# Minibinder substitutions against a Nitrososphaera flavodoxin-like protein

The target was a flavodoxin-like domain-containing protein from Nitrososphaera.

Target sequence: MKAIVLFDTLFGNTEKIAHSVTKGLQKAGVEAECVNIRAANVEKLHEYDLLALGAPTQYFTASKSMKDFLDRMVELDLKGRCSFAFDTKLDSFMAGSGAKFIEKRLRESGLDIIRKRGSALVIGQKQKEAKKDTLSNATGKVVLKEGMENQFEAIGEELGELLQTSKRKVVGV

Starting binder: GVEAIRKLMKAVTREGYKKFGDEEDMEKALKKMDEFFDKAEKIKDPKERNEIVMDHFATFIRALFGN

Computed backbone of the complex, before any changes:
């Protein structure tokens, strides 16, 4: 079983989560690699049994680069392959969901969503360093909320178990 | 004022969800915004009210730039 974890990233947070998912998949015994979409060879995506895609949430949706990548994937025959969507998003009710957009696009392309999308929460860097909120960092750098890498490593392990169970079910019946 | 900020945030949210999202998520976000601003308008101290509203607006701006 082979998996690829494809990511786009702005502050490095989505990249960290993508590596956590990859580590979890490897713990479950899946041959997994983690690739920035800018370096991905789209023509080789058919070689993988699981495609996991992650991007930062920006302006209520996935990043533009991830959306363009999804458009390129439509031209490929990937139907029936397992998939999983994730994003990084602000820990706030006002944040949209890039993962929801990615998941919808994967489903529309005929990929099987083997696990409901995940969102890794980020917080403002000044909020992480200080206990009191300030308004001066509205446009500042964001970092992962504590525990998100561990949580997504566990999700990666779950994905690996689901992938292997799905493969056995198809072969055994 | 407070009402101007409410209107601005709702207008940006509608445009974003109309372009990139879905109507169900849009309506949920707009409802929560109205609940926040309705509660904030009941705060009698203008300094406290403005501080809470500006803090909320800063959070909204941060949510837009990605993560």
């Amino acid at each position: 079983m082979k998996a690829i974890v494809l990511f786009d990233t702005l502050f490095g947070n989505t990249e960290k989560i993508a590596h956590s998912v990859t580590k979890g998949l490897q713990k479950a015994g899946v041959e997994a690699e983690c690739v920035n979409i800018r370096a991905a060879n789209v023509e080789k995506l058919h070689e993988y049994d699981l495609l996991a895609l992650g991007a930062p949430t920006q302006y209520f949706t996935a990043s533009k680069s991830m959306k363009d990548f999804l458009d390129r994937m439509v031209e490929l025959d990937l139907k029936g392959r397992c998939s999983f969507a994730f994003d990084t998003k602000l820990d706030s009710f006002m944040a949209g969901s890039g993962a929801k957009f990615i998941e919808k696009r994967l489903r529309e392309s005929g990929l099987d969503i083997i696990r409901k999308r995940g969102s890794a929460l980020v917080i403002g860097q000044k909020q992480k360093e200080a206990k009191k909120d300030t308004l001066s960092n509205a446009t500042g750098k964001v970092v992962l909320k504590e525990g998100m890498e561990n949580q997504f490593e566990a999700i990666g392990e779950e994905l690996g178990e689901l992938l292997q169970t799905s493969k056995r079910k198809v072969v055994g019946v | 004022g407070v009402e101007a900020i409410r209107k601005l945030m709702k207008a940006v949210t509608r445009e974003g969800y109309k372009k990139f999202g879905d109507e169900e998520d849009m309506e949920k976000a707009l409802k929560k915004m109205d609940e926040f601003f309705d509660k904030a308008e009941k705060i009698k101290d203008p300094k406290e009210r403005n501080e809470i509203v500006m803090d909320h607006f800063a959070t909204f701006i941060r949510a837009l730039f990605g993560n």

All structures and binding effects reported here were predicted by computation, not measured.

## E15A+M33K+I61Q+R62Q

E15A+M33K+I61Q+R62Q probably left the binder holding the target about as tightly as the parent (the best design so far), and was not kept. Gln62 lost the arginine's hydrogen bonds to the backbone of target Asn137 and Gly140, while Lys33 traded packing against target Met94 for a bond to its backbone. Ala15 and Gln61 made no lasting contact. Gains and losses may have cancelled.

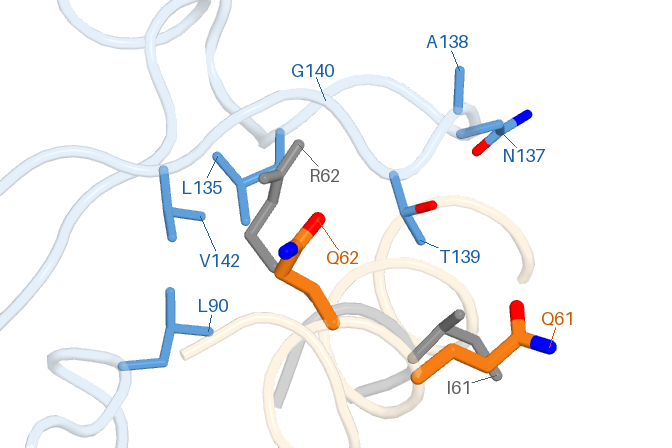
R62Q and I61Q near target Leu90, Asn137 and Gly140, with old side chains gray, new ones orange and target residues blue. Dashes in these pictures mark polar contacts in a single prediction; a bond that most other predictions lack is treated as absent in the text.

## H56F+R62K

Benchmarked against the parent, H56F+R62K ranked far higher for predicted binding and replaced it. Phe56 lay against target Phe93 and Met94, as the less hydrophobic histidine had. Lys62 kept the contacts with target Leu90, Val142 and the Asn137 backbone but gave up Gly124 and Gly140. Binder Ala58 and Ile61 newly met target Asn137 and Ala138, respectively, suggesting that helix 3 sat more snugly. Neither substitution was tested alone.

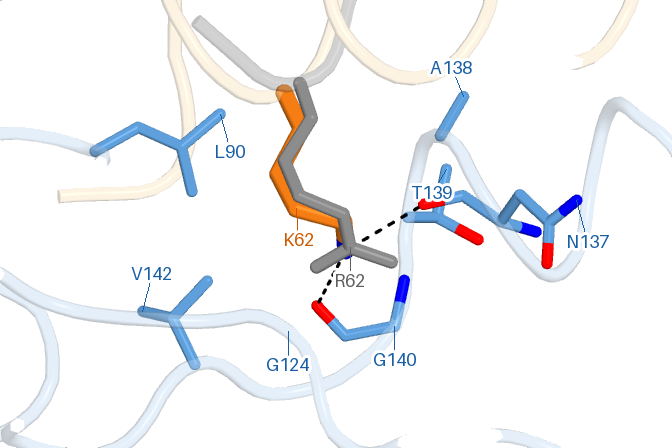
R62K among target Leu90, Asn137, Gly140 and Val142.

## G16L+A58M+N67M

Predicted affinity was far lower for G16L+A58M+N67M, which was discarded. No reliable bound arrangement emerged, leaving only the old contacts as clues. The binder's terminal Asn67 had hydrogen-bonded to the backbone of target Thr57 and Leu90, which a methionine side chain cannot mimic. Larger residues at 16 and 58 may also have crowded target Tyr59 and Asn137.

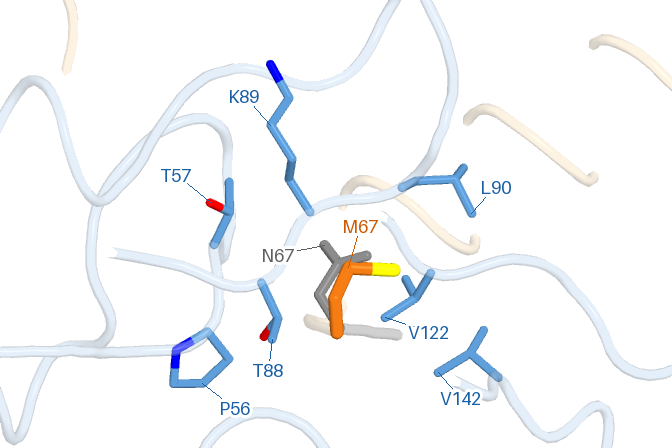
N67M near target Thr57, Thr88, Lys89 and Leu90.

## F60P+G66R

For F60P+G66R, computed affinity declined sharply and the parent stayed. Again the placement was too uncertain to read. Proline removed a ring that had rested on target Met94 and probably disrupted helix 3. Arginine may also have been hard to fit where Gly66 had skimmed target Phe11 and Gln58.

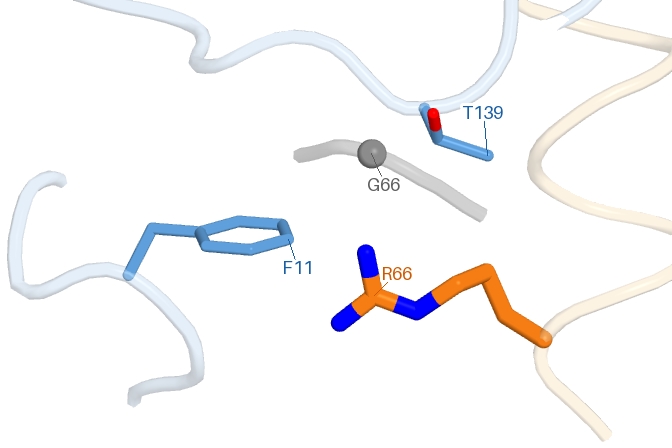
G66R laid onto the parent's pose, with target Phe11 and Thr139.

## A29I+I52K+F65R+G66A

A29I+I52K+F65R+G66A probably left the binder gripping the target more tightly, and it became the parent. Phe65 had bonded to target Gln58 through its backbone; Arg65 instead donated hydrogen bonds to the backbone of target Ala138 and Gly140 and lay along Thr139. Ala66 set a methyl group against target Leu10, Pro56 and Gln58, and Ile29 reached further onto target Phe93. Lys52 stayed out of contact. Any of the three new interactions could have contributed.

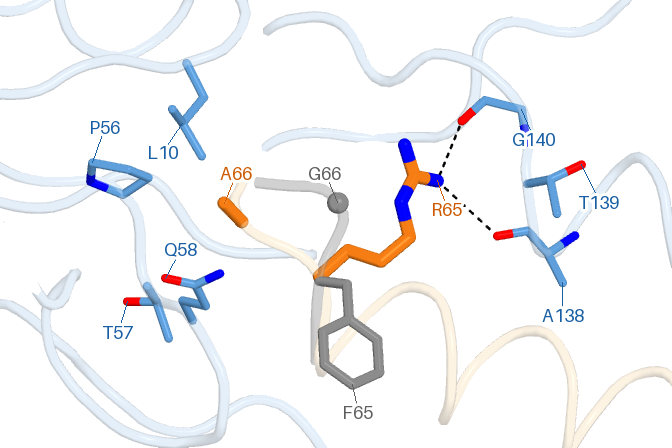
F65R and G66A with target Leu10, Pro56, Gln58, Ala138 and Gly140.

## D25E+A66V

Against the parent, D25E+A66V ranked about equally for predicted binding and was set aside. Val66 touched the same target residues as alanine, so there seemed to be room for a little more bulk. Glu25 lost the aspartate's salt bridge to target Lys100, at no evident net cost.

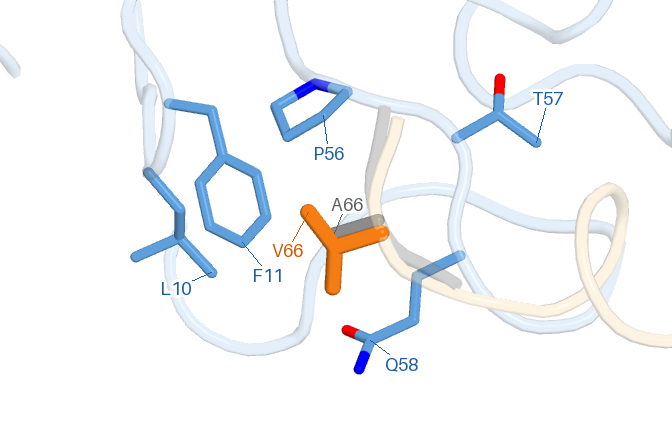
A66V beside target Leu10, Pro56 and Gln58.

## G16N+Y17S+D55E+R65K

Variant G16N+Y17S+D55E+R65K had much lower modelled affinity and was dropped. Lys65 kept the positive charge but lost both backbone hydrogen bonds, suggesting that arginine's forked, longer side chain mattered. Ser17 only grazed target Phe60, where tyrosine had packed, and Asn16 now pressed against that ring and target Tyr59. Glu55 lost a faint contact with target Thr134.

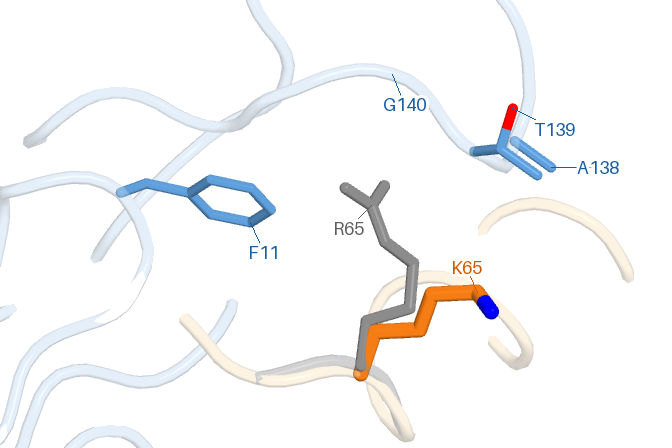
R65K near target Phe11, Ala138, Thr139 and Gly140.

## D25E+F56K

For D25E+F56K, predicted affinity held steady, and the parent was retained. This time Glu25 preserved the salt bridge to target Lys100. Lys56 lost target Phe93 but still lay against Met94, presumably through its hydrocarbon stem. An aromatic ring at 56 therefore appeared dispensable in this background.

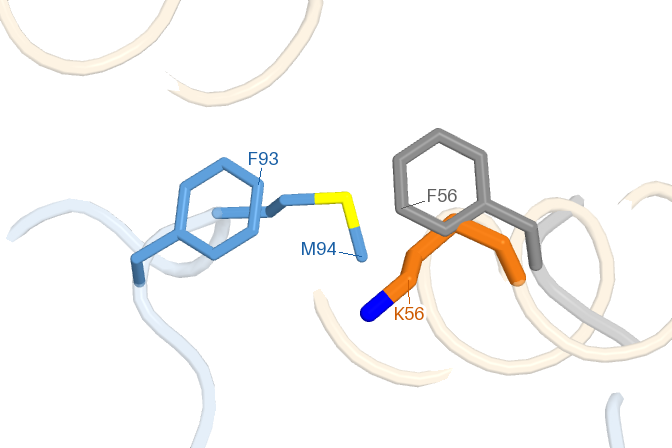
F56K beside target Phe93 and Met94.

## E15Y+D55I+F56I+L64F

E15Y+D55I+F56I+L64F probably left the binder far more weakly attached, and went no further. Phe64 kept leucine's contacts with target Tyr59 and Phe60, Ile55 gained target Thr134 and Leu135, and Tyr15 found no partner. However, branched Ile56 scarcely reached target Met94. The unchanged binder Arg65 lost both backbone hydrogen bonds and Thr13 left target Phe60, so the added bulk may have shifted the binder.

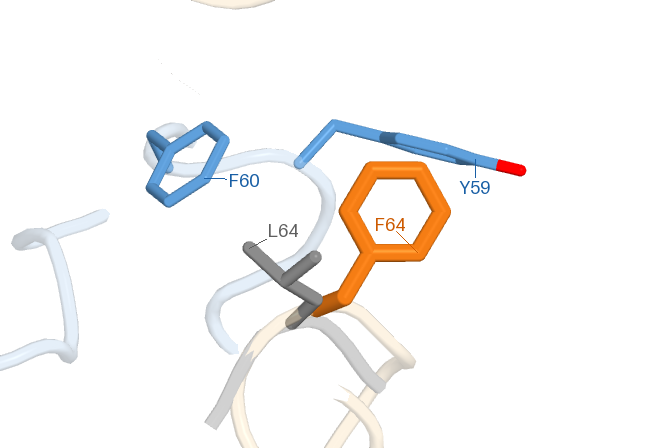
L64F against target Tyr59 and Phe60.

## T13S+E15W+D22W+A66W

Compared with the parent, T13S+E15W+D22W+A66W ranked lower for predicted binding and was not adopted. Ser13, lacking threonine's methyl, largely lost target Phe60. Trp22 replaced a salt bridge to target Lys100 with packing on Lys100 and Phe60, while Trp15 made no lasting contact. Trp66 exchanged target Pro56 for Phe11, and binder Asn67 lost a bond to target Asn13. The large rings apparently did not repay these losses.

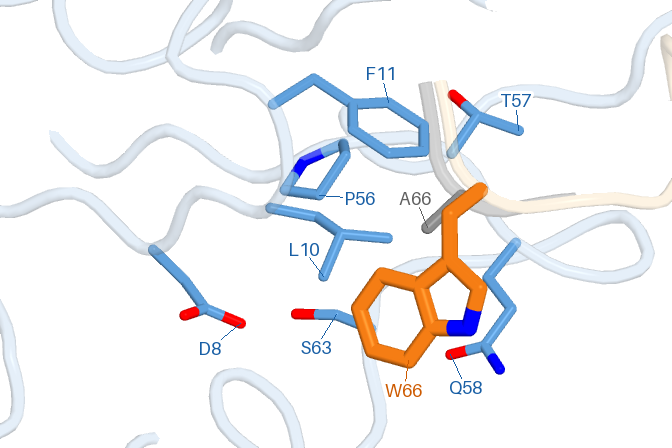
A66W among target Leu10, Phe11, Pro56 and Gln58.

## K18A+F20G+F57L

Computed affinity was higher for K18A+F20G+F57L, which became the parent. The contacts did not explain why. Gly20 gave up phenylalanine's packing against target Tyr59, Thr61 and Lys67 and only brushed Lys104, while positions 18 and 57 lacked steady contact before and after. Relief of strain in the binder's loop or core was one untested possibility.

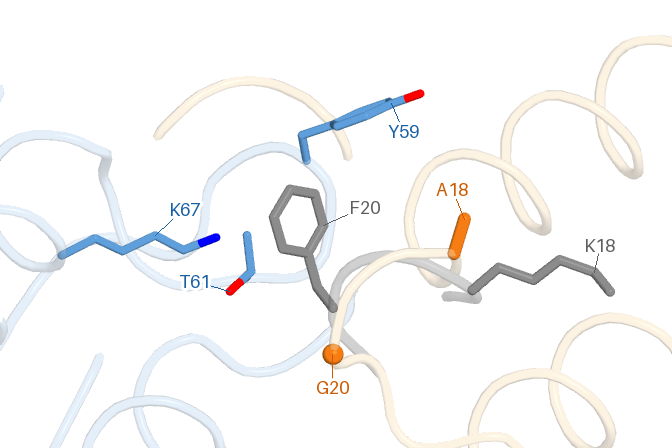
F20G and K18A with target Tyr59, Thr61 and Lys67.

## F56K+A58Y+F60M

For F56K+A58Y+F60M, expected affinity fell steeply, and the candidate was rejected. Lys56 again lost target Phe93, but that had been tolerated earlier, which cast suspicion on the other substitutions. Binder Met60 kept target Met94 but lost the ring contact with target Phe60. Bulky Tyr58 touched target Thr134 in place of Asn137, and binder Met54 lost Thr134.

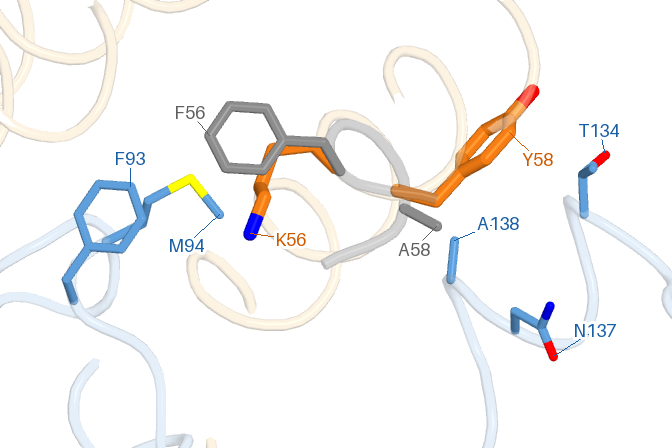
A58Y and F56K with target Phe93, Met94, Thr134, Asn137 and Ala138.

## L8F+E41L+E48K

L8F+E41L+E48K probably left binding about as tight as before, so the parent stood. The positions were spread over the binder's three helices, and none engaged the target with either side chain, consistent with the unchanged outcome.

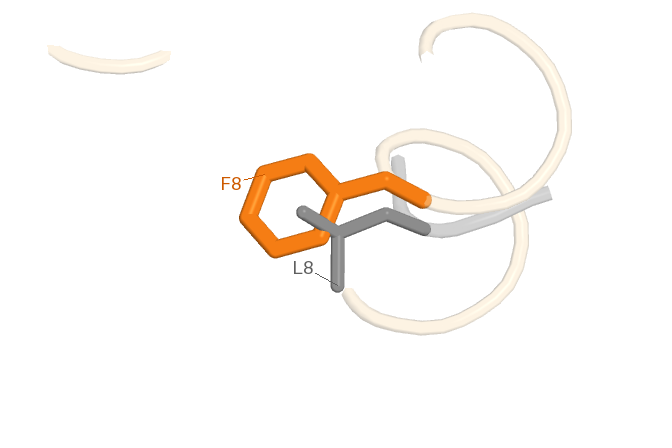
L8F, with no target residue close enough to be drawn.

## K62E+L64Q+R65Q+A66V

Set against the parent, K62E+L64Q+R65Q+A66V ranked far lower for predicted binding and was abandoned. Glu62 lost target Leu90, Val142 and the bond to the Asn137 backbone, plausibly because a carboxylate cannot donate to a carbonyl. Gln65 lost target Thr139 and Gly140. Gln64 preserved leucine's contacts, but the previously tolerated Val66 moved over to target Leu90, Val122 and Val142, suggesting a rearranged tail.

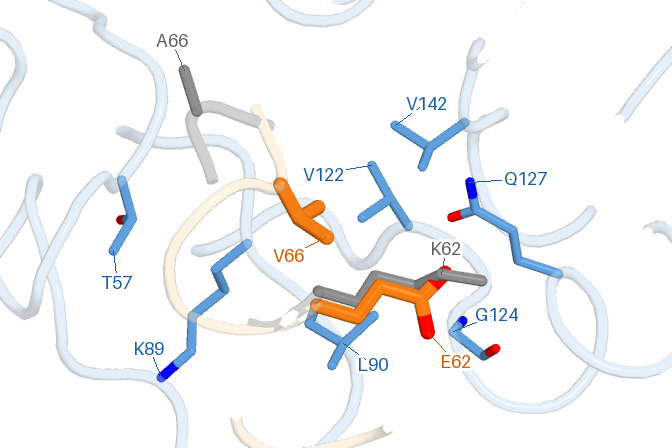
A66V and K62E near target Leu90, Val122, Gly124 and Val142.

## G16D+K62E+R65I

Variant G16D+K62E+R65I had far lower predicted affinity and was not kept. Glu62 retained only target Leu90, and Ile65 turned to target Phe11, so both positions again lost their hydrogen bonds to the target backbone. Asp16 brought a charge against target Tyr59. Binder Met33, Met54 and Ala58 also lost contacts, implying a wider shift.

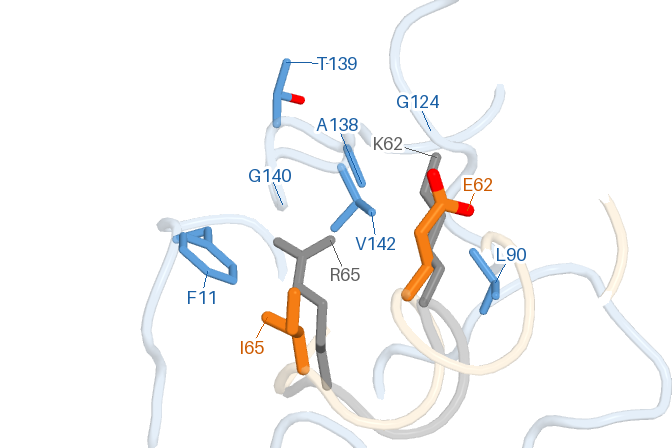
K62E and R65I with target Phe11, Leu90, Thr139, Gly140 and Val142.

## E27K+E48K

For E27K+E48K, modelled affinity stayed about level, and the parent remained. Neither position had steady contact with the target before or after, and reversing these outlying charges seemed to matter little.

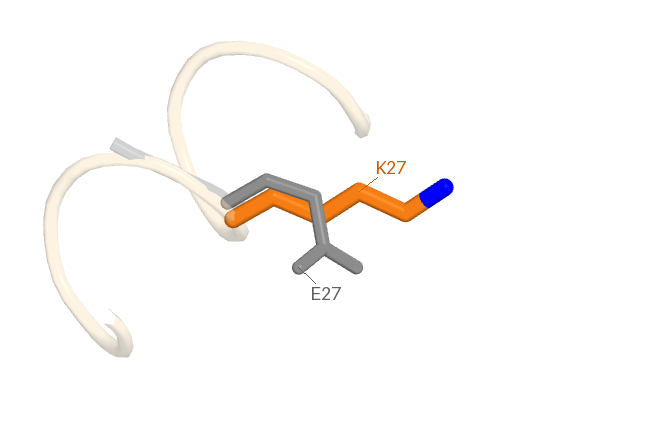
E27K, with no target residue within drawing range.

## The best design and the target's preferences

The best design combined H56F+R62K, A29I+I52K+F65R+G66A and K18A+F20G+F57L. It ranked far above the start for predicted binding, with a confidently modelled interface.

Final binder: GVEAIRKLMKAVTREGYAKGGDEEDMEKILKKMDEFFDKAEKIKDPKERNEKVMDFLATFIKALRAN

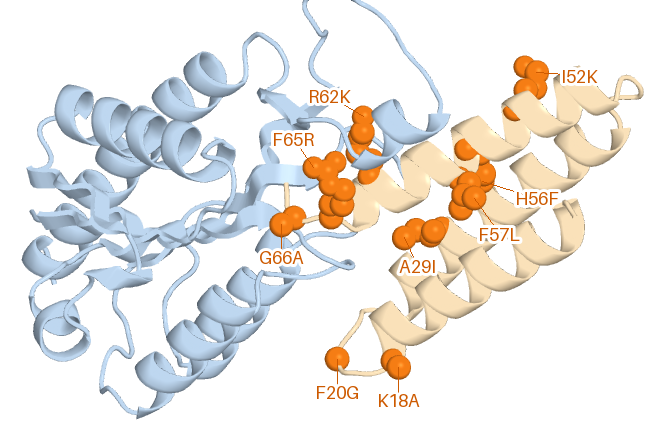
The whole final complex, with the target pale blue, the binder pale orange and side chains that differ from the start as orange spheres.

Because substitutions came in groups, preferences at single positions remained inferences. The predictions favored positively charged hydrogen-bond donors facing the target backbone: binder Lys62 at Asn137 and Arg65 at Gly140. Glutamate at 62, and lysine, glutamine or isoleucine at 65, appeared only in much poorer candidates. The favored tail had a small residue at 66 against target Leu10, Pro56 and Gln58, followed by Asn67 bonding to target Asn13, Thr57 and Thr88.

The predictions also favored nonpolar cover for the target's exposed hydrophobic residues. Binder Thr13, Tyr17, Phe60 and Leu64 surrounded target Phe60, with Leu64 also bonding backbone to backbone with target Tyr59. Binder Met33 and Phe56 covered target Phe93 and Met94, although lysine was tolerated at 56. Binder Asp22 and Asp25 paired with target Lys100, and glutamate also served at 25.

Enlarging binder Gly16 or Ala58, or replacing binder Asp55 or Phe60, always accompanied a large predicted loss and looked best avoided. Extra bulk was no dependable gain, and changes at outlying positions 8, 27, 41 and 48 made little predicted difference.